User: The target is 2-amino-4-hydroxy-6-hydroxymethyldihydropteridine diphosphokinase from Ligilactobacillus: MKEINIVYLSLGTNLGNKVLNLKKIIKAFEDDPQIEILKKSSVFETSPVGGIEQDNFYNMVIKICTTYSPNELLKVIHLIEKQLKRIRNIRWGPRTADIDMLTFNNQEISTSCLKIPHPEMLNRLFVLKPLLEITHSAFYSYEKLKQAEKKILQNDDQKIINKGALK

The starting binder is an antibody Fv: VH: QVQLVESGGGLVQPGGSLRLSCAASGLTIIIRAMNWVRQAPGKGLEWVSVIYIAGSTYYADSVKGRFTISRHNSKNTLYLEMNSLRPEDTAVYYCARAVGQLRARLDVWGQGTTVTVSS VL: DIQLTQSPSSLSASVGDRVTITCQASQDISKYLNWYQQKPGKAPKLLIYDANKLETGVPSRFSASGSGTDFTFTISSLQPEDIATYYCQHGYFTSPNPLTFGGGTKVEIK

The two are predicted to dock like this:
């Protein structure tokens, strides 16, 4: 019997029809028989950083259960991003799909290809807001998430708008 | 329109080998869980093998060690390499796409290709 | 390993008759049972999934119900084109043997 793993994923896009792009990512996970989506956050809109002119990002977080190992899931993520034509030339440029693994069970993973928990999880309001929306006090790092959100809201210019559920 | 077309079946002697192909159109096989299911003459359906999206493979006990499932991404083709064939491997072989959120159903099937193993 | 037992193995009925086929699982499988139709010389076709959900394009005379270990499949008014063998199927992708089929039920017209 394969072990079932609980994973949180951050999904983002700032290119083209952003709602449609998020729907395509969700569909790709729904079409994978080794994945079941358990919860979806609201969609949040955020401003791009730096001096690069581009559209705002739409971001959300999903909770899944899966029979994939961490490395297998990373492969699947890369296949989905490639199929949706992720643009890699510009670090802050337009993106059709950006999928980040935030947590994998309660594991700590640090390889050349994968760091879990995601190293920016506590630094990005567009991760923290949707993640807090679909977690609760029993979540392993819940108090760290709340402390990080409070710190950012007090000391950082990150702006975020809740756009509601993905329609 | 989604379509799966099997080929490569034929008559082979016991101990022989065959490679079955399943050409896909209207779907991309590297982002799907793909299966082989077989049906012996006058018998029911028997699952044979699966290749998952991440590339892991699993086999029914009756074929483990003798059959290999694989895919060619640029050709959008699924394969079943069958070695050390036995008379009980005689069947129509179907390729099929599996969907479901951890629950498996087969929503798209090919027409099948016939393998006959006899001396 | 989960085993699926279909009953009856075959049946004959008249056009317009109500036909009922049963599938019994060797252990509780919740609602995770699917039904397929296989016409002579053709590949199987998915009709119903997750115990009672009709696949797109399937006529409404087909229905199914059940949960746990006992499942039923019904054709409310048998048509000539419904001559086929019907299979129940269960599968989890957590199992090394992810797909299990019932033995089939052959439906014929009197």
């Amino acid at each position: 019997m394969k072990e079932i793993n609980i994973v949180y994923l951050s999904l983002g896009t700032n290119l083209g029809n952003k709602v449609l792009n998020l729907k395509k990512i969700i569909k790709a996970f729904e079409d994978d028989p080794q994945i079941e989506i358990l919860k979806k956050s609201s969609v949040f809109e955020t401003s791009p950083v730096g001096g690069i002119e581009q559209d705002n990002f739409y971001n959300m977080v999903i909770k899944i259960c899966t029979t994939y190992s961490p490395n297998e899931l990373l492969k699947v993520i890369h296949l989905i991003e490639k199929q949706l034509k992720r643009i890699r030339n510009i670090r802050w440029g337009p993106r059709t799909a950006d999928i980040d693994m935030l947590t994998f069970n309660n594991q700590e993973i640090s390889t050349s290809c994968l760091k879990i928990p995601h190293p920016e999880m506590l630094n990005r309001l567009f991760v923290l807001k949707p993640l807090l929306e679909i977690t609760h006090s029993a979540f392993y790092s819940y108090e760290k998430l709340k402390q990080a959100e409070k710190k950012i809201l007090q000391n950082d210019d990150q702006k975020i708008i809740n756009k509601g559920a993905l329609k | 329109q989604v379509q799966l077309v099997e080929s490569g079946g034929g008559l082979v002697q016991p101990g022989g080998s065959l490679r079955l192909s399943c050409a896909a159109s209207g779907l991309t096989i590297i982002i799907r869980a793909m299966n082989w299911v077989r049906q012996a003459p006058g018998k029911g359906l028997e699952w044979v093998s699966v290749i998952y999206i991440a590339g892991s493979t699993y086999y029914a006990d009756s074929v483990k060690g003798r059959f290999t499932i694989s895919r060619h991404n640029s050709k959008n083709t699924l394969y079943l390499e069958m070695n050390s064939l036995r008379p009980e491997d005689t069947a129509v072989y179907y390729c099929a796409r599996a969907v479901g959120q951890l629950r498996a159903r087969l929503d798209v099937w090919g027409q099948g290709t016939t393998v006959t193993v006899s001396s | 390993d989960i085993q699926l037992t279909q009953s009856p193995s075959s049946l004959s009925a008249s056009v317009g008759d109500r036909v009922t086929i049963t599938c019994q699982a060797s252990q509780d499988i919740s609602k995770y049972l699917n039904w397929y139709q296989q016409k002579p010389g053709k590949a199987p076709k998915l009709l119903i999934y997750d115990a009672n959900k009709l696949e797109t394009g399937v006529p409404s005379r087909f229905s199914a119900s059940g949960s746990g270990t006992d499942f039923t499949f019904t054709i409310s008014s048998l048509q000539p084109e419904d001559i086929a063998t019907y299979y129940c199927q269960h599968g989890y992708f957590t199992s090394p043997n992810p797909l299990t089929f019932g033995g089939g039920t052959k439906v014929e017209i009197k």

Where does it sit?

Reply: Numbering each chain sequentially, CDR-H3 lies along target P33 to I37, where VH Q101 and VH L102 hydrogen-bond to the backbone. CDR-H1 meets target D31, P33, L79 and Q83, while CDR-H2 covers target D32, Q34, Y68, E72 and V76. CDR-L3 reaches the target's N-terminus and T67. All structures and binding effects here come from computation, not measurement.

User: Is the VH I30V + VL S95I mutant a stronger or weaker binder than the start?

Reply: Stronger, by prediction, so it becomes the working design. The shorter VH V30 eases away from target L79. VL S95 only grazes target M1, whereas isoleucine rests against target K2, although K2 loses its contact with VH Y58 and its backbone hydrogen bond with VL T94. Isoleucine may suit the lysine's hydrocarbon stem, but neither mutation can be credited alone.

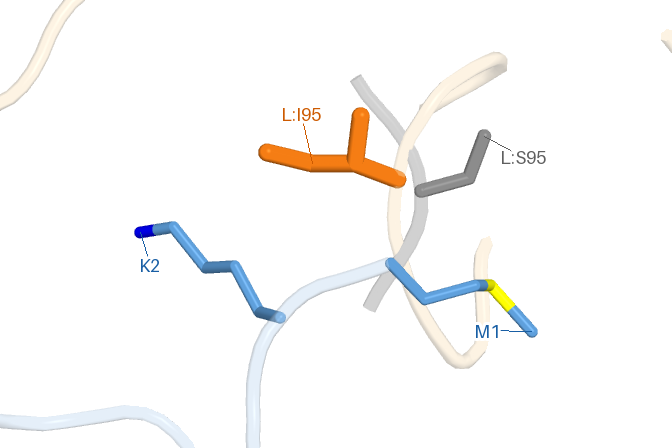
VL S95I beside target M1 and K2, with the old side chain gray, the new one orange and target residues blue. These views use one predicted model apiece and draw its polar contacts as dashes; the discussion ignores those that don't recur across predictions.

User: Is complex formation favoured or disfavoured by VH L102K + VL F93M?

Reply: Strongly disfavoured in the model. VH L102 lies against target Q34, I35, E36 and C65, while VL F93 just brushes target I4. The mutant cannot be placed reliably, so its contacts are unknown. Putting a charge in the leucine's close-fitting spot is a plausible cost.

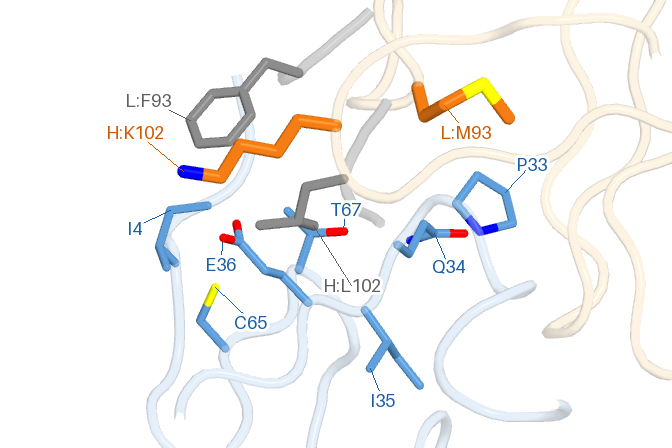
VH L102K + VL F93M with target I4, P33 to E36, C65 and T67.

User: With VH I53T + VH L102F, would you call the result stronger or weaker?

Reply: Much weaker, as predicted binding goes. VH I53 normally touches target D32 and V76, and no dependable arrangement emerges for the mutant. Threonine offers the valine less nonpolar surface, and phenylalanine may crowd the stretch around target I35. Either could be responsible.

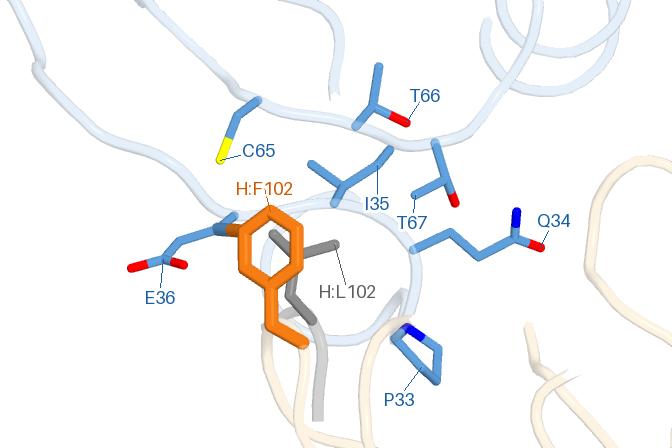
VH L102F with target P33 to E36 and C65 to T67.

User: Does VH I53N + VH Q101W strengthen binding?

Reply: No, computed binding gets far weaker. VH Q101 contacts target E36 and hydrogen-bonds to the backbone of target I37; the mutant's placement is uncertain. Tryptophan probably cannot reproduce that bond's geometry, and asparagine brings a polar group toward target V76.

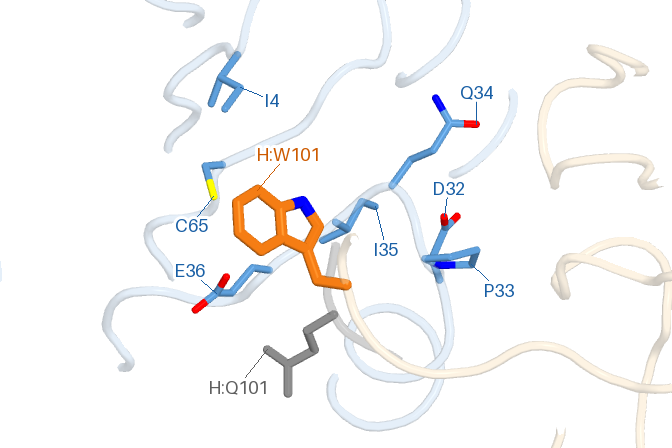
VH Q101W with target I4, D32 to E36 and C65.

User: Is the VH L106F mutant going to bind worse?

Reply: No, it is predicted to bind better, and the mutation is kept. Neither side chain touches the target steadily, but VH I31 gains a contact with target I80. The ring may adjust how CDR-H3 sits within the antibody, though the contacts do not establish a cause.

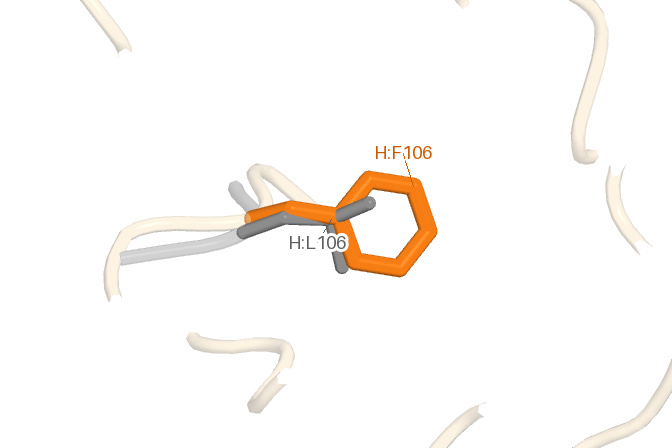
VH L106F, with no target residue near enough to draw.

User: Is VH T28Y + VH L102I stronger or weaker than the working design?

Reply: Far weaker in the prediction. VH T28 sits against target Q83, and VH L102 shares a backbone hydrogen bond with target P33. The mutant finds no clear docking position. Isoleucine keeps the hydrophobicity but branches nearer the backbone, so shape may matter, unless the bulky tyrosine is to blame.

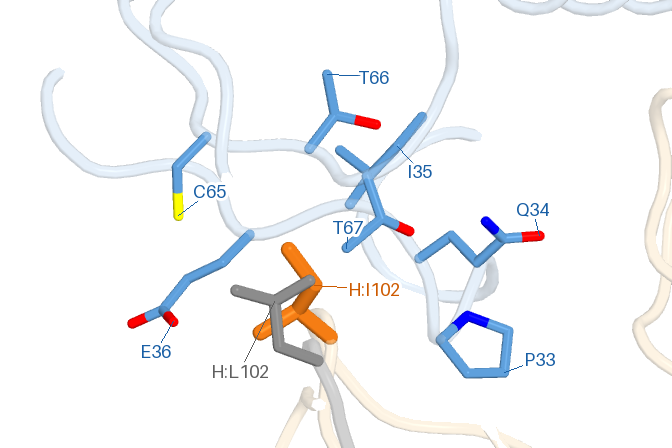
VH L102I with target P33 to E36 and C65 to T67.

User: Does VH V30P + VH I53L favour or disfavour the complex?

Reply: It is expected to disfavour it heavily. In the working design, VH V30 meets target L79 and Q83, and VH I53 meets target D32 and V76. The new contacts are unresolved. Proline could distort CDR-H1, or leucine could fit the isoleucine's space poorly.

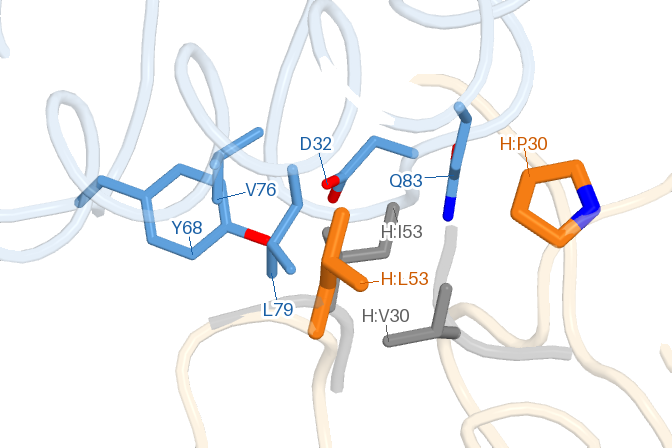
VH V30P + VH I53L with target D32, Y68, V76, L79 and Q83.

User: If VH A54V were made, would you call the binder stronger or weaker?

Reply: Much weaker, according to the model. VH A54 nestles against target Y68 and E72, and with valine there is no trustworthy bound structure. Since only two methyl groups are added, the space there is probably tight.

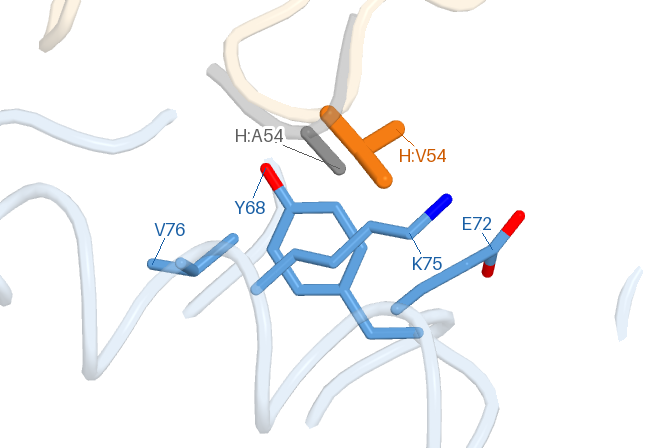
VH A54V with target Y68, E72, K75 and V76.

User: Does VH G100N strengthen binding?

Reply: No, predicted binding falls sharply. VH G100 skims target E30 to P33 and I35, while the mutant has no settled placement. Glycine may allow a close approach or a backbone turn that a side chain prevents.

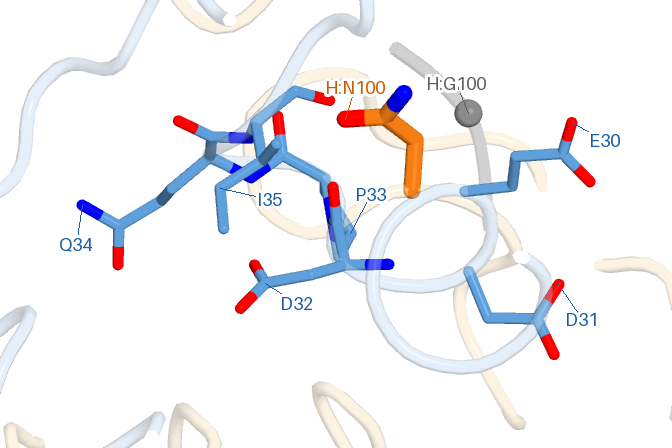
VH G100N laid onto the earlier design's pose, with target E30 to I35.

User: Will the VH Y52S mutant bind worse?

Reply: Yes, far worse by computation. VH Y52 leans on target Q34, and the serine version cannot be positioned with confidence. Serine retains a hydroxyl but probably lacks the reach and broad surface the ring supplies.

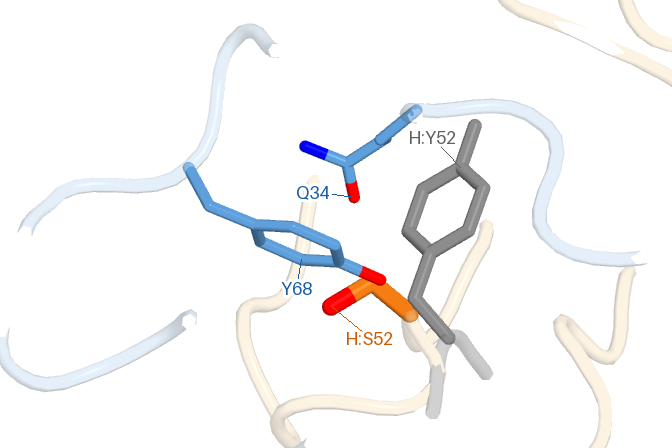
VH Y52S with target Q34 and Y68.

User: Is VH I31E + VH I53T a stronger or weaker binder than the working design?

Reply: A much weaker one, the model suggests. VH I31 covers target L79, I80 and Q83, and VH I53 covers target D32 and V76. The mutant's contacts are unclear, but both mutations bring polarity to a largely nonpolar helix face, a likely mismatch.

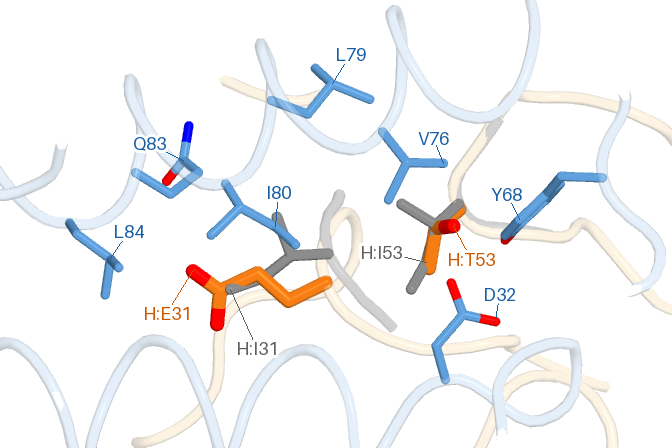
VH I31E + VH I53T laid onto the earlier design's pose, with target residues including D32, V76, L79, I80 and Q83.

User: Is complex formation favoured or disfavoured by VH R32N?

Reply: Strongly favoured in the prediction, so it joins the working design. VH R32 forms a salt bridge with target D31, whereas asparagine makes no lasting target contact. VH Y52 gains target P33 and VH Q101 gains target E30, while VH I31 loses target I80. A salt bridge has to repay the cost of shedding water, and removing the long arginine may also let neighbouring loops settle closer.

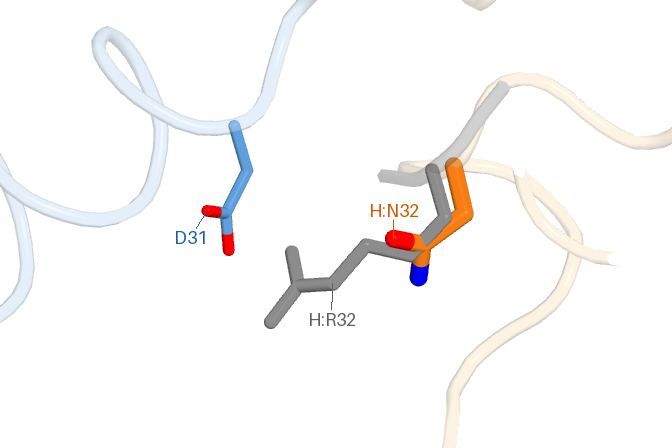
VH R32N with target D31.

User: With VH I31Y, would you call the result stronger or weaker?

Reply: Weaker, as modelled. Tyrosine touches target L79 and Q83 just as isoleucine does, but VH T28 loses its hydrogen bond and contact with Q83, and VH V30 loses L79. The larger ring seems to displace its neighbours.

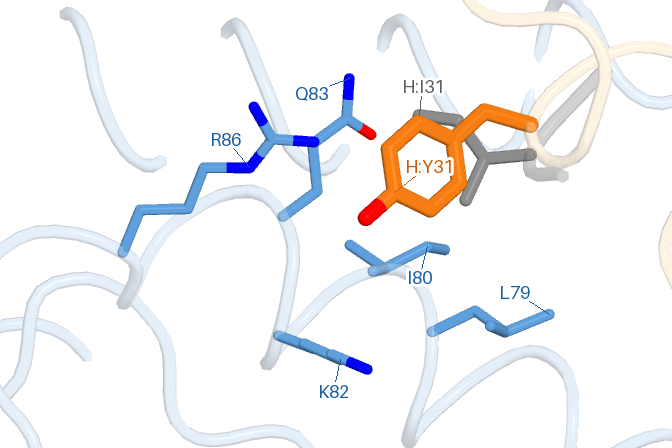
VH I31Y with target L79, I80, K82, Q83 and R86.

User: Does VH Q101Y strengthen binding?

Reply: No, it is predicted to weaken it greatly. Tyrosine keeps target E36 but gives up target E30 and the hydrogen bond to target I37. It lies against target Q34, I35 and C65 instead, while VH L102 loses target Q34, I35 and E36. The ring apparently takes the leucine's place. A new salt bridge from VH R97 to target D31 and renewed contact between VH I31 and target I80 do not compensate.

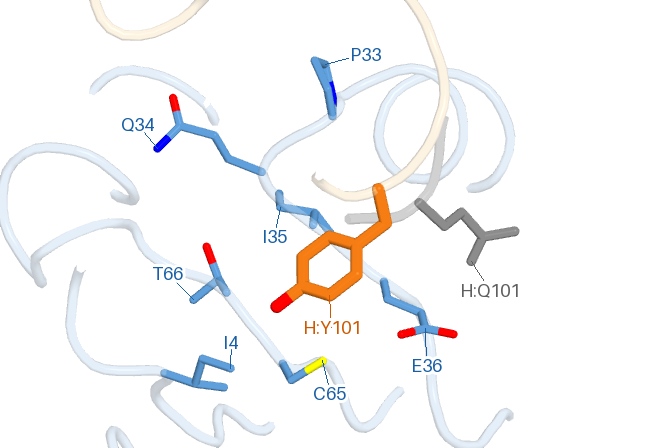
VH Q101Y with target I4, P33 to E36, C65 and T66.

User: Is the VH G100V mutant going to bind worse?

Reply: Yes, much worse in the calculation. Glycine passes lightly over target E30 to P33 and I35, and valine yields no convincing complex. With polar asparagine and nonpolar valine both costly, room or backbone freedom probably matters more than polarity.

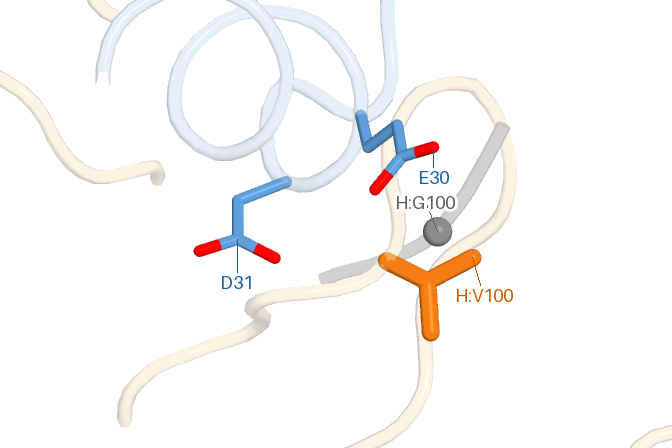
VH G100V laid onto the earlier design's pose, with target E30 and D31.

User: Which design comes out best overall?

Reply: VH I30V + VH R32N + VH L106F + VL S95I, which has a confidently modelled interface and is predicted to bind far better than the start: VH: QVQLVESGGGLVQPGGSLRLSCAASGLTIVINAMNWVRQAPGKGLEWVSVIYIAGSTYYADSVKGRFTISRHNSKNTLYLEMNSLRPEDTAVYYCARAVGQLRARFDVWGQGTTVTVSS VL: DIQLTQSPSSLSASVGDRVTITCQASQDISKYLNWYQQKPGKAPKLLIYDANKLETGVPSRFSASGSGTDFTFTISSLQPEDIATYYCQHGYFTIPNPLTFGGGTKVEIK

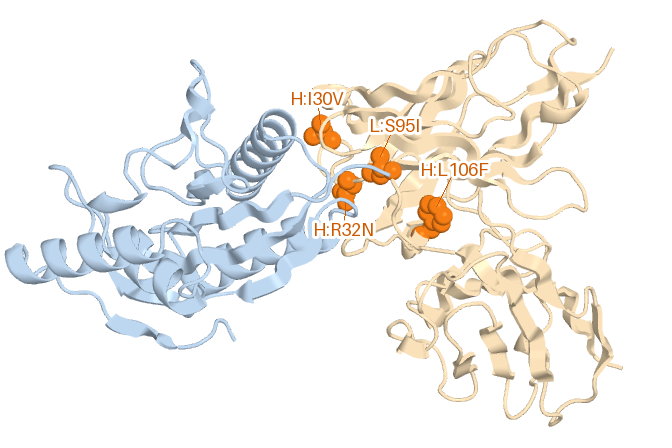
The final complex, with the target pale blue, the binder pale orange and side chains that differ from the start as orange spheres.

User: What does this target want from a binder?

Reply: The predictions favour a close fit along target E30 to I37. That means glycine at VH 100, glutamine at VH 101 bonding to the target backbone, and tyrosine at VH 52 over target P33 and Q34. Leucine at VH 102 and isoleucine at VH 53 also look worth keeping, though both change only alongside other mutations.

Against target V76, L79 and Q83, they favour moderate aliphatic side chains at VH 30, 31 and 53, with VH T28 hydrogen-bonding to Q83. VH 54 does better small beside target Y68 and E72, and VL F93 adds contact with target Q34 and T67. Asparagine at VH 32 and phenylalanine at VH 106 help without steady contacts of their own.

The predictions argue against added bulk at VH 31, 54, 100 and 101, against shrinking VH Y52 to serine, and against keeping an arginine merely for its salt bridge to target D31.